# Mutating a minibinder against an alpha-isopropylmalate synthase regulatory domain

The target was an alpha-isopropylmalate synthase regulatory domain-containing protein from Bacillaceae.

Target sequence: MKYYSDNFYELIDLQVISNPIFPSASVKIKKGNQIFMSSTFGSGPIDALYSSIKEIIDLDIKLLEYKIRSVSRGKEALGKVKLQVDYKGEKYIAKTTDTDVIKSSALAYINVVNSNVVGNLLPV

Starting binder: DANEYRRKKNRLAFIFHTLVASPKPDPELVKEFRETIKQLNKMADEDEQNPEKNALEKLRFKVVEEFIDKKVQ

Folding the sequences together gives this model.
């Protein structure tokens, strides 16, 4: 089976507004042949981002830990994200790196779902 | 109910991001944006359980509306 299956999620696009009054996010995610979009206001930009993703990936995933690091080398900085979640009593971790820490954060969430939650539920 | 409020607030966020990304905002979307805020404020006024929270939410919606008003001028 190809890892790119009908049950896997793919980040297509995102927009995050980092404003102290109305932080918000909008995401576009592909599942199989279908495109889903969701937008939310949150208490912060990452809260809005994850809330938007949760509207599409409707699983009882609980965020246990979210950590970011920025690594600067010359002209580029990399955003490293570590995400730890609980799903049905089990803990899962994803680590991602991207020049955009917001994108890295979205990918960490989607990766933990694809690799550890959806991957365990794939049909035969 | 709380699920209806959340869904309507998410609809507002969707319209907001659509209008922000548009070089020429659709007047029908601007109309829906304003109507959605009115509906959210009405629902907040009808919920007497959390008056401080509701006041904060109404202030945020006012700021969001003012942001869009400036864009469409």
């Amino acid at each position: 089976m190809k890892y790119y299956s009908d049950n896997f999620y793919e980040l297509i696009d995102l927009q995050v507004i980092s404003n102290p009054i109305f932080p918000s996010a909008s995401v576009k995610i592909k599942k199989g042949n279908q495109i889903f979009m969701s937008s939310t206001f949150g208490s912060g930009p990452i809260d809005a981002l994850y809330s938007s993703i949760k509207e599409i990936i409707d699983l009882d995933i609980k965020l246990l830990e979210y950590k970011i690091r920025s690594v600067s080398r010359g002209k580029e900085a990399l955003g490293k994200v570590k995400l730890q979640v609980d799903y049905k009593g089990e803990k899962y971790i994803a680590k991602t790196t991207d020049t955009d820490v917001i994108k890295s954060s979205a990918l960490a969430y989607i990766n933990v779902v694809n690799s550890n939650v959806v991957g365990n539920l794939l049909p035969v | 109910d709380a699920n209806e409020y959340r869904r309507k607030k998410n609809r507002l966020a969707f319209i907001f991001h659509t209008l922000v990304a548009s070089p020429k905002p659709d007047p029908e979307l601007v109309k829906e944006f304003r109507e959605t805020i009115k509906q959210l404020n009405k629902m907040a006024d009808e919920d007497e359980q959390n008056p401080e929270k509701n006041a904060l939410e109404k202030l945020r919606f006012k700021v969001v509306e003012e942001f869009i008003d400036k864009k469409v001028q």

However plausible, the structures and binding effects here were computed, not measured.

## 1. V to K at position 64

The binder's V64, in helix 3, rested against the target's F22 and F41. The lysine variant was dropped, with far worse predicted binding than the start. It could not be docked reliably, probably because a charge is costly to bury against aromatic rings.

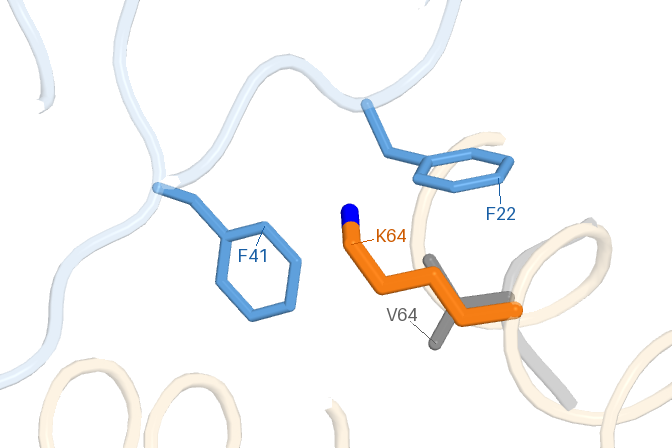
V to K at position 64, overlaid on the earlier pose, with the old side chain gray, the new one orange and target F22 and F41 blue. Only one of the repeated predictions is pictured each time, with dashes for its possible hydrogen bonds; the text follows the consensus of the predictions, so the two can differ.

## 2. R to L at position 6, H to R at position 17

In helix 1, R6 formed a salt bridge with target E55. H17 lay against target Q15, I17 and S24 through S26, hydrogen bonding to Q15, S24 and the A25 backbone. With both mutations in place, the binder was predicted to fall far short of the start. No convincing complex emerged. Losing either the salt bridge or the histidine's hydrogen bonds could have been responsible.

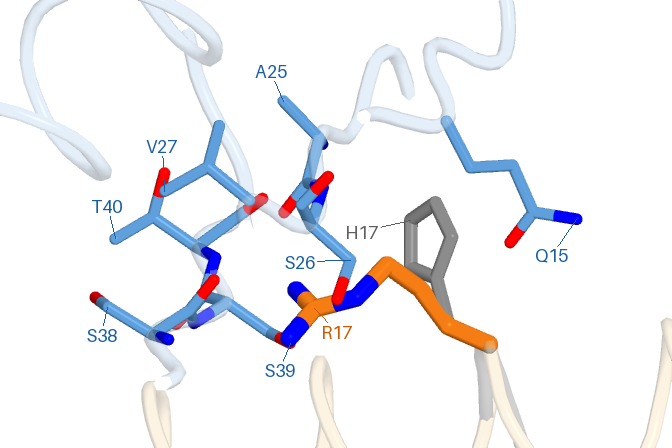
H to R at position 17, overlaid on the earlier pose near target Q15, A25 and S26.

## 3. F to Y at position 14, H to Y at position 17

The binder's F14 touched target M37, while H17 hydrogen bonded to the target's strands. With two tyrosines, the modelled complex seemed far more loosely bound than the start. Its geometry was uncertain. Tyrosine may have been too long to reproduce histidine's bonds, though neither mutation was tested alone.

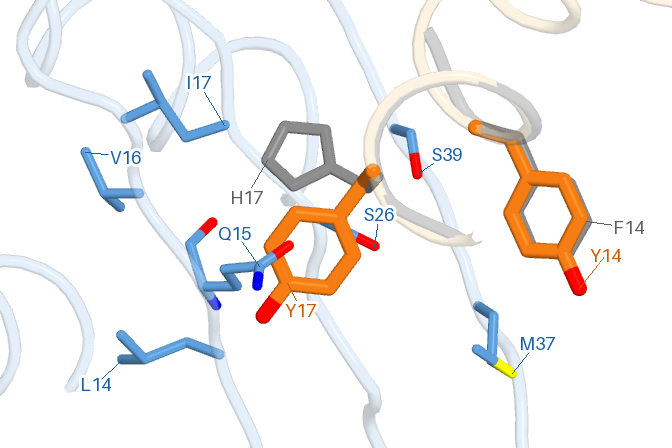
Tyrosines at positions 14 and 17, overlaid on the earlier pose near target Q15, I17 and M37.

## 4. L to R at position 12, A to P at position 13

The binder's L12 leaned on target F41, and A13 nestled against target S39, T40 and F41. In this candidate, the predicted interaction was greatly weakened relative to the start. The binder found no dependable placement. Proline may have distorted helix 1, and arginine put a charge where a hydrophobic contact had been.

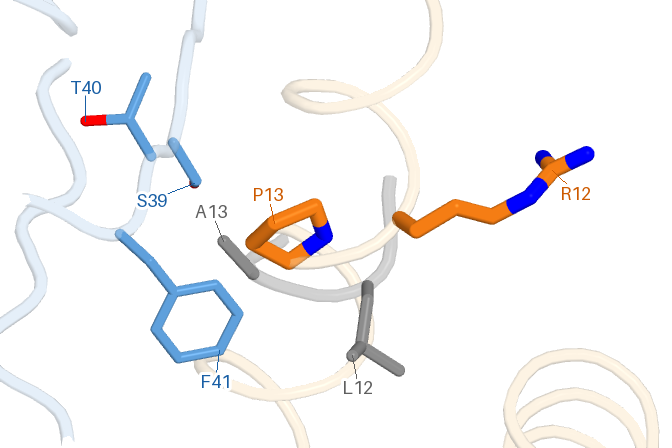
L to R at position 12 and A to P at position 13, overlaid on the earlier pose beside target S39, T40 and F41.

## 5. F to I at position 14, H to T at position 17

F14 had covered target M37, and H17 had bonded to target Q15, S24 and A25. This variant was discarded, as it was expected to bind far worse than the start. Its contacts could not be trusted. Threonine was probably too short to span histidine's partners, and both replacements are beta-branched, which helices tend to disfavor.

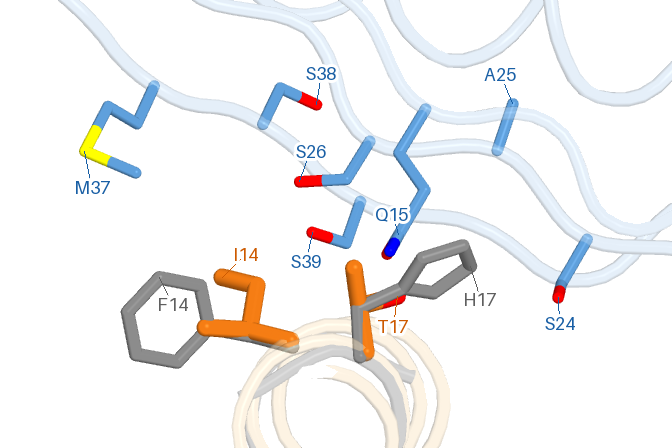
F to I at position 14 and H to T at position 17, overlaid on the earlier pose near target Q15, S24 and M37.

## 6. A to M at position 13, F to L at position 14

The binder's A13 sat close against target S39 through F41, with F14 on target M37. Carrying both mutations, the binder was predicted to underperform the start by a wide margin. No clear binding mode appeared, perhaps because methionine overfilled a space suited to a methyl group.

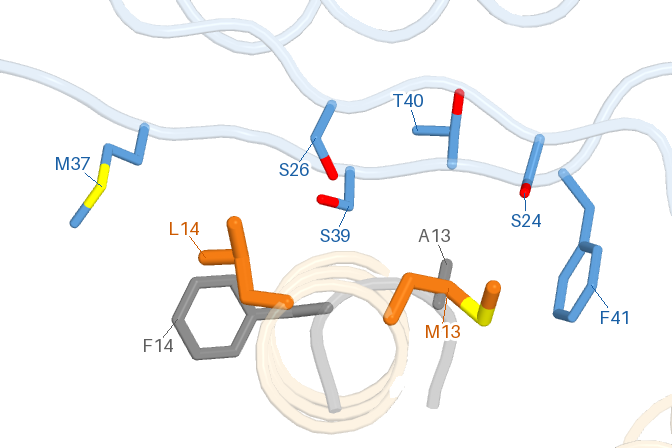
A to M at position 13 and F to L at position 14, with target M37, S39, T40 and F41.

## 7. A to L at position 13, F to L at position 14

Again the mutations replaced A13, against target S39 through F41, and F14, against target M37. With paired leucines, the computed complex looked much looser than the start. Its arrangement was unreliable. Leucine suits helices, so crowding at position 13 seemed likelier than a damaged fold.

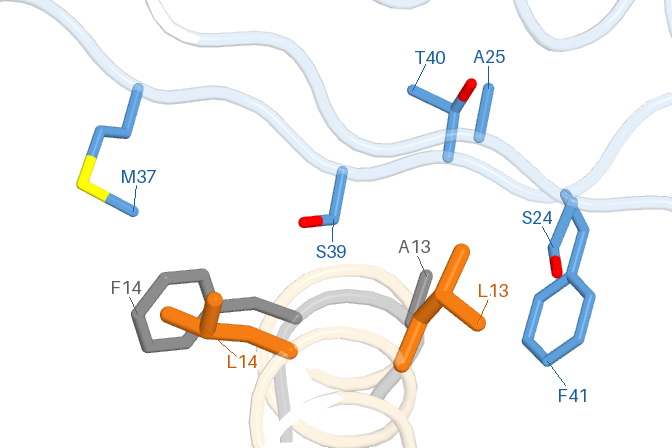
Leucines at positions 13 and 14, with target S24, M37 and F41.

## 8. A to M at position 13, F to M at position 14

Methionines replaced the alanine facing target S39 through F41 and the ring touching target M37. In this variant, predicted binding was much weaker than at the start. The binder had no well-defined position, suggesting that even a flexible side chain might not fit at 13.

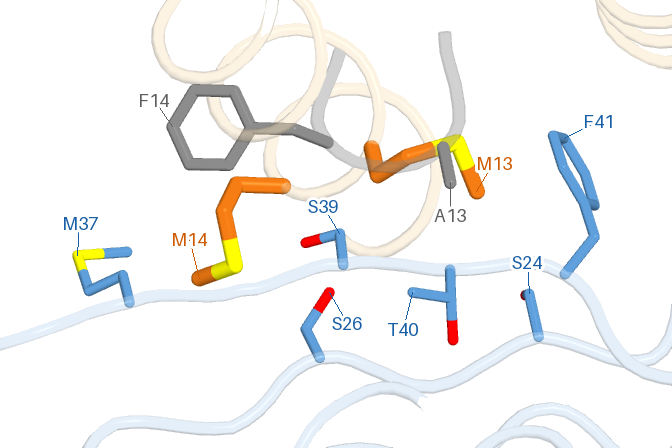
Methionines at positions 13 and 14, with target M37, S39 and F41.

## 9. A to F at position 13

Only A13, tucked against target S39, T40 and F41, changed here. The phenylalanine variant was rejected, with computed binding far below the start. It gave no credible docking. Since F14 was intact, bulk at position 13 appeared sufficient to spoil the fit.

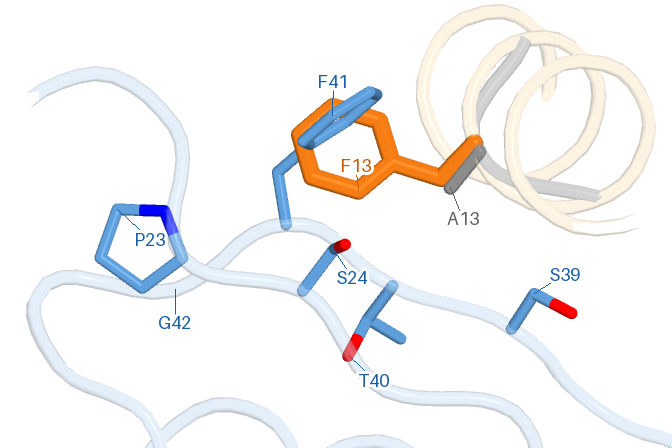
A to F at position 13, overlaid on the earlier pose near target S24 and S39 through G42.

## 10. F to Q at position 14, F to E at position 16

F14 met target M37, and F16 lay against target I17, F22 and F41. With these polar replacements, the binder was predicted to underperform the start. It bound in a different pose, where Q14 had no consistent partner and E16 touched only target F22. That hydrophobic patch probably suited a carboxylate poorly.

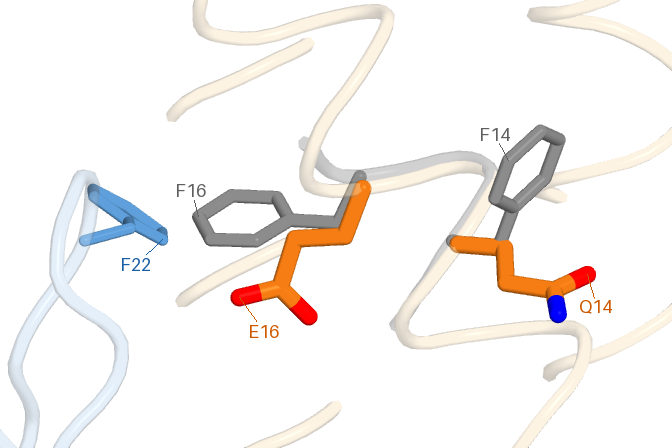
F to Q at position 14 and F to E at position 16, with target F22 and the old binder overlaid on the new pose.

## 11. V to G at position 63

V63, in helix 3, contacted the target's loop residues I21 and F22. With glycine there, the modelled complex seemed more tightly bound, and this became the best design so far.

G63 only grazed F22, but the binder's R60 now lay against target F22 and F41, and H17 added a backbone hydrogen bond to target Q15. The binder's F16 lost its contact with F41. Glycine usually costs helix stability, but removing the side chain may have let neighboring residues settle closer to the target.

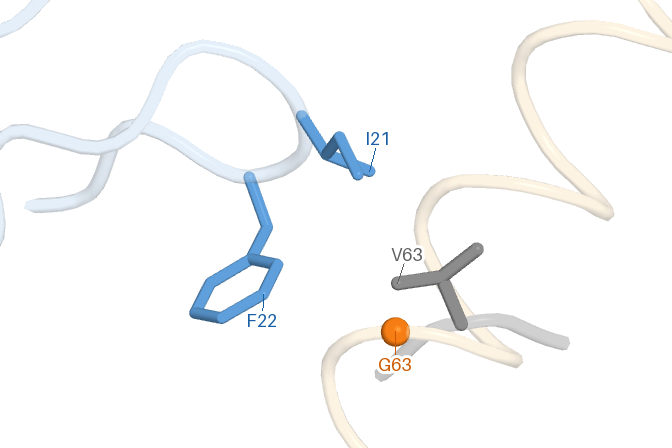
V to G at position 63, with target I21 and F22.

## 12. F to M at position 67

With G63 carried forward, the binder's F67 rested on target F22. In the methionine variant, the predicted interaction was far weaker than in the best design so far. No trustworthy pose remained, suggesting that a flexible chain could not replace ring-against-ring contact.

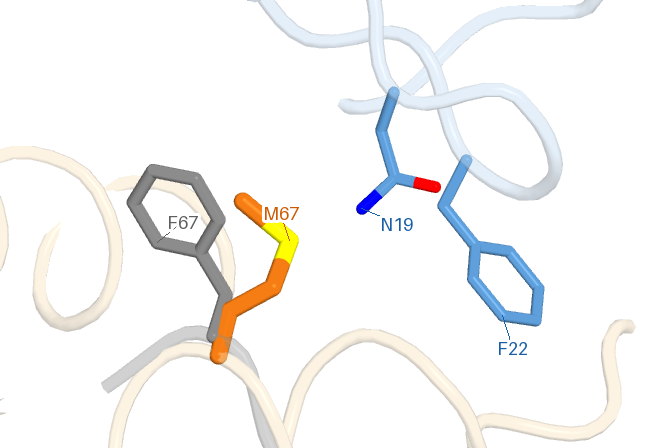
F to M at position 67, with target N19 and F22.

## 13. V to A at position 64, F to Y at position 67

V64 touched target F22 and F41, and F67 touched that same F22. The variant brought neither gain nor loss in predicted binding and was not kept. Both new residues retained their partners. The binder's F16 and F61 picked up target F41, while F14 left target M37. A smaller nonpolar residue at 64 and another aromatic at 67 apparently preserved the fit.

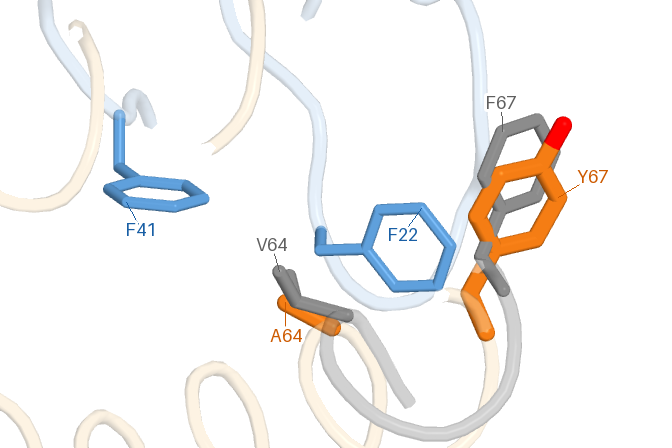
V to A at position 64 and F to Y at position 67, with target F22 and F41.

## 14. F to H at position 14

The binder's F14 lay on target M37. With histidine in place, the binder was predicted to roughly match the best design so far, which stayed unchanged. H14 merely brushed target M37 and S39, while the binder's K9 and F16 gained contact with target F41. Close packing on M37 therefore looked dispensable.

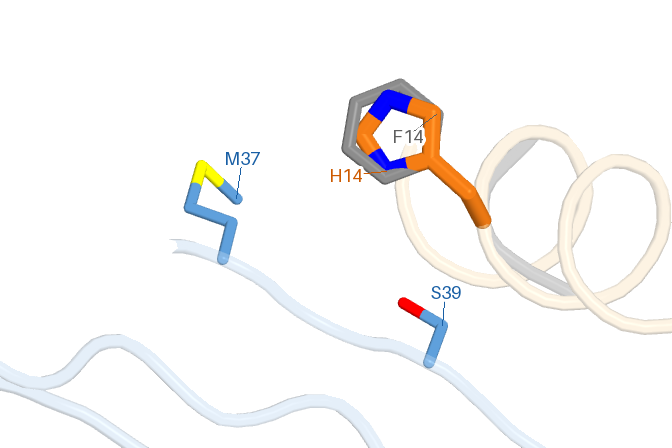
F to H at position 14, with target M37 and S39.

## 15. A to T at position 13

The binder's A13 pointed at target S39, T40 and F41. With threonine, the computed complex seemed far more loosely bound than the best design so far. It could not be placed with confidence. Even this modest, branched and polar enlargement was apparently too much for the site.

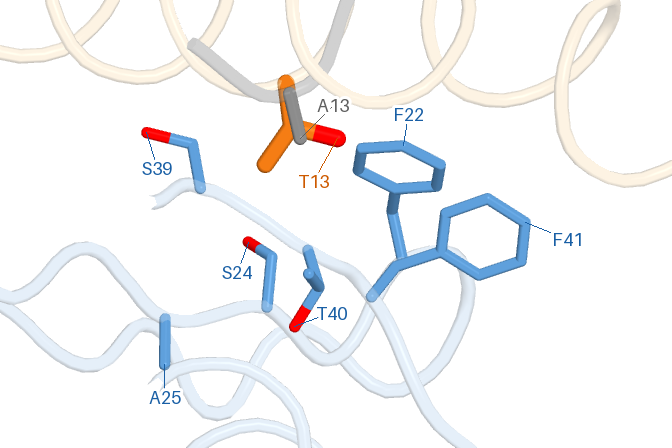
A to T at position 13, with target S24, S39, T40 and F41.

## 16. E to L at position 4, F to L at position 16

E4 had no lasting contact with the target, while F16 touched target I17 and F22. In this candidate, the predicted interaction was strengthened, so both mutations joined G63 in the best design so far.

L16 reached target F41 as well as I17 and F22. The binder's H17 gained contact with target V16, and F14 lost target M37. Leucine may have fitted the hydrophobic patch more neatly than a rigid ring. L4 still had no steady partner, but an indirect contribution could not be excluded.

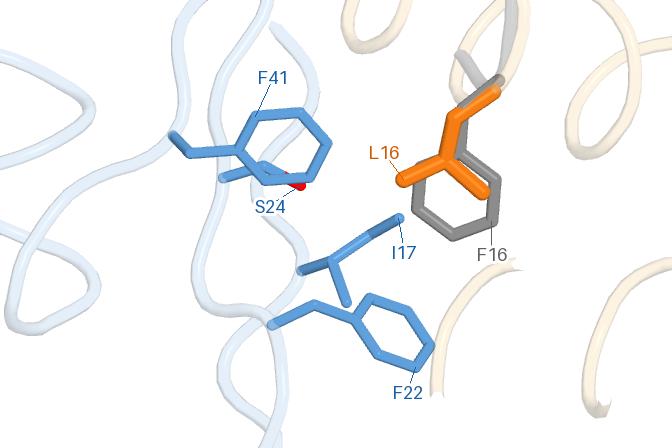
F to L at position 16, with target I17, F22, S24 and F41.

## 17. T to E at position 18

The binder's T18 made no regular contact with the target. The glutamate variant offered no clear change in predicted binding and was set aside. E18 only skimmed target M37, probably too peripheral a contact to matter.

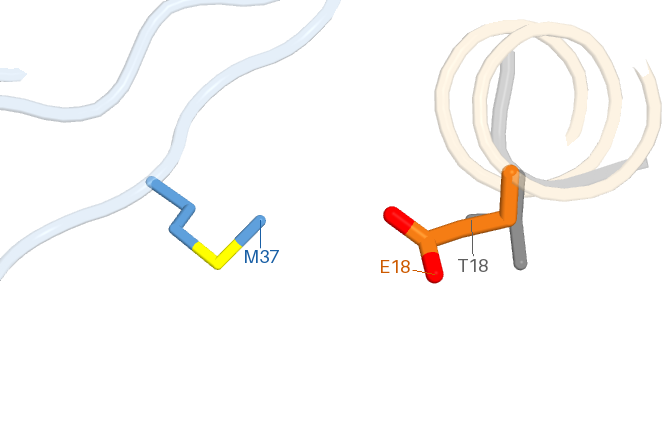
T to E at position 18, with target M37.

## 18. A to E at position 2, L to K at position 59

The binder's A2 had no stable target contact, and L59 just reached target I21. With both charges added, the binder was expected to bind about as well as the best design so far, and neither was retained. E2 remained unengaged and K59 only grazed I21, suggesting that both lay outside the interface core.

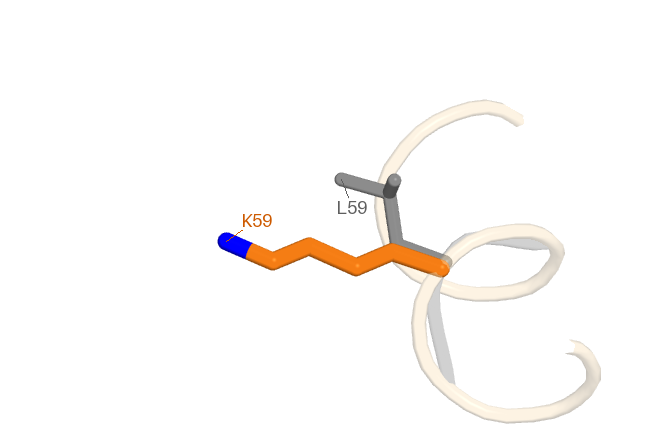
L to K at position 59, with no target residue near enough to draw.

## The best design and what the target wants

The overall best was candidate 16, predicted to bind far better than the start. It carried E to L at position 4, F to L at position 16 and V to G at position 63.

Final binder: DANLYRRKKNRLAFILHTLVASPKPDPELVKEFRETIKQLNKMADEDEQNPEKNALEKLRFKGVEEFIDKKVQ

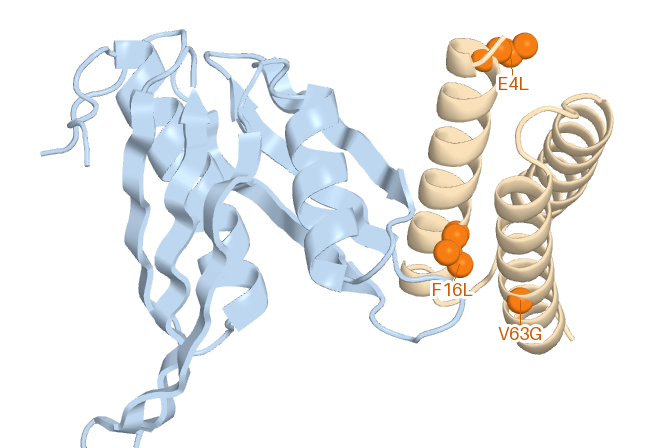
The final complex, with the target pale blue, the binder pale orange and side chains changed from the start as orange spheres.

The predictions favored nonpolar cover for the target's I17, F22 and F41. The binder's L12, L16, V64 and F67 supplied it, helped by R60 lying against the two rings. Position 67 appeared to need an aromatic, position 64 a small nonpolar residue, and position 63 did better with glycine than valine. Leucine suited position 16, though it was tested only alongside L4.

Against the target's strands, the predictions favored alanine at binder position 13 and a hydrogen-bonding histidine at 17. The binder also kept R6 paired with target E55, although neither H17 nor R6 was mutated alone. Binder positions 2, 14, 18 and 59 tolerated polar replacements. The changes to avoid were anything larger than alanine at 13, a charge at 64 and probably at 16, loss of the ring at 67, and probably any replacement of H17.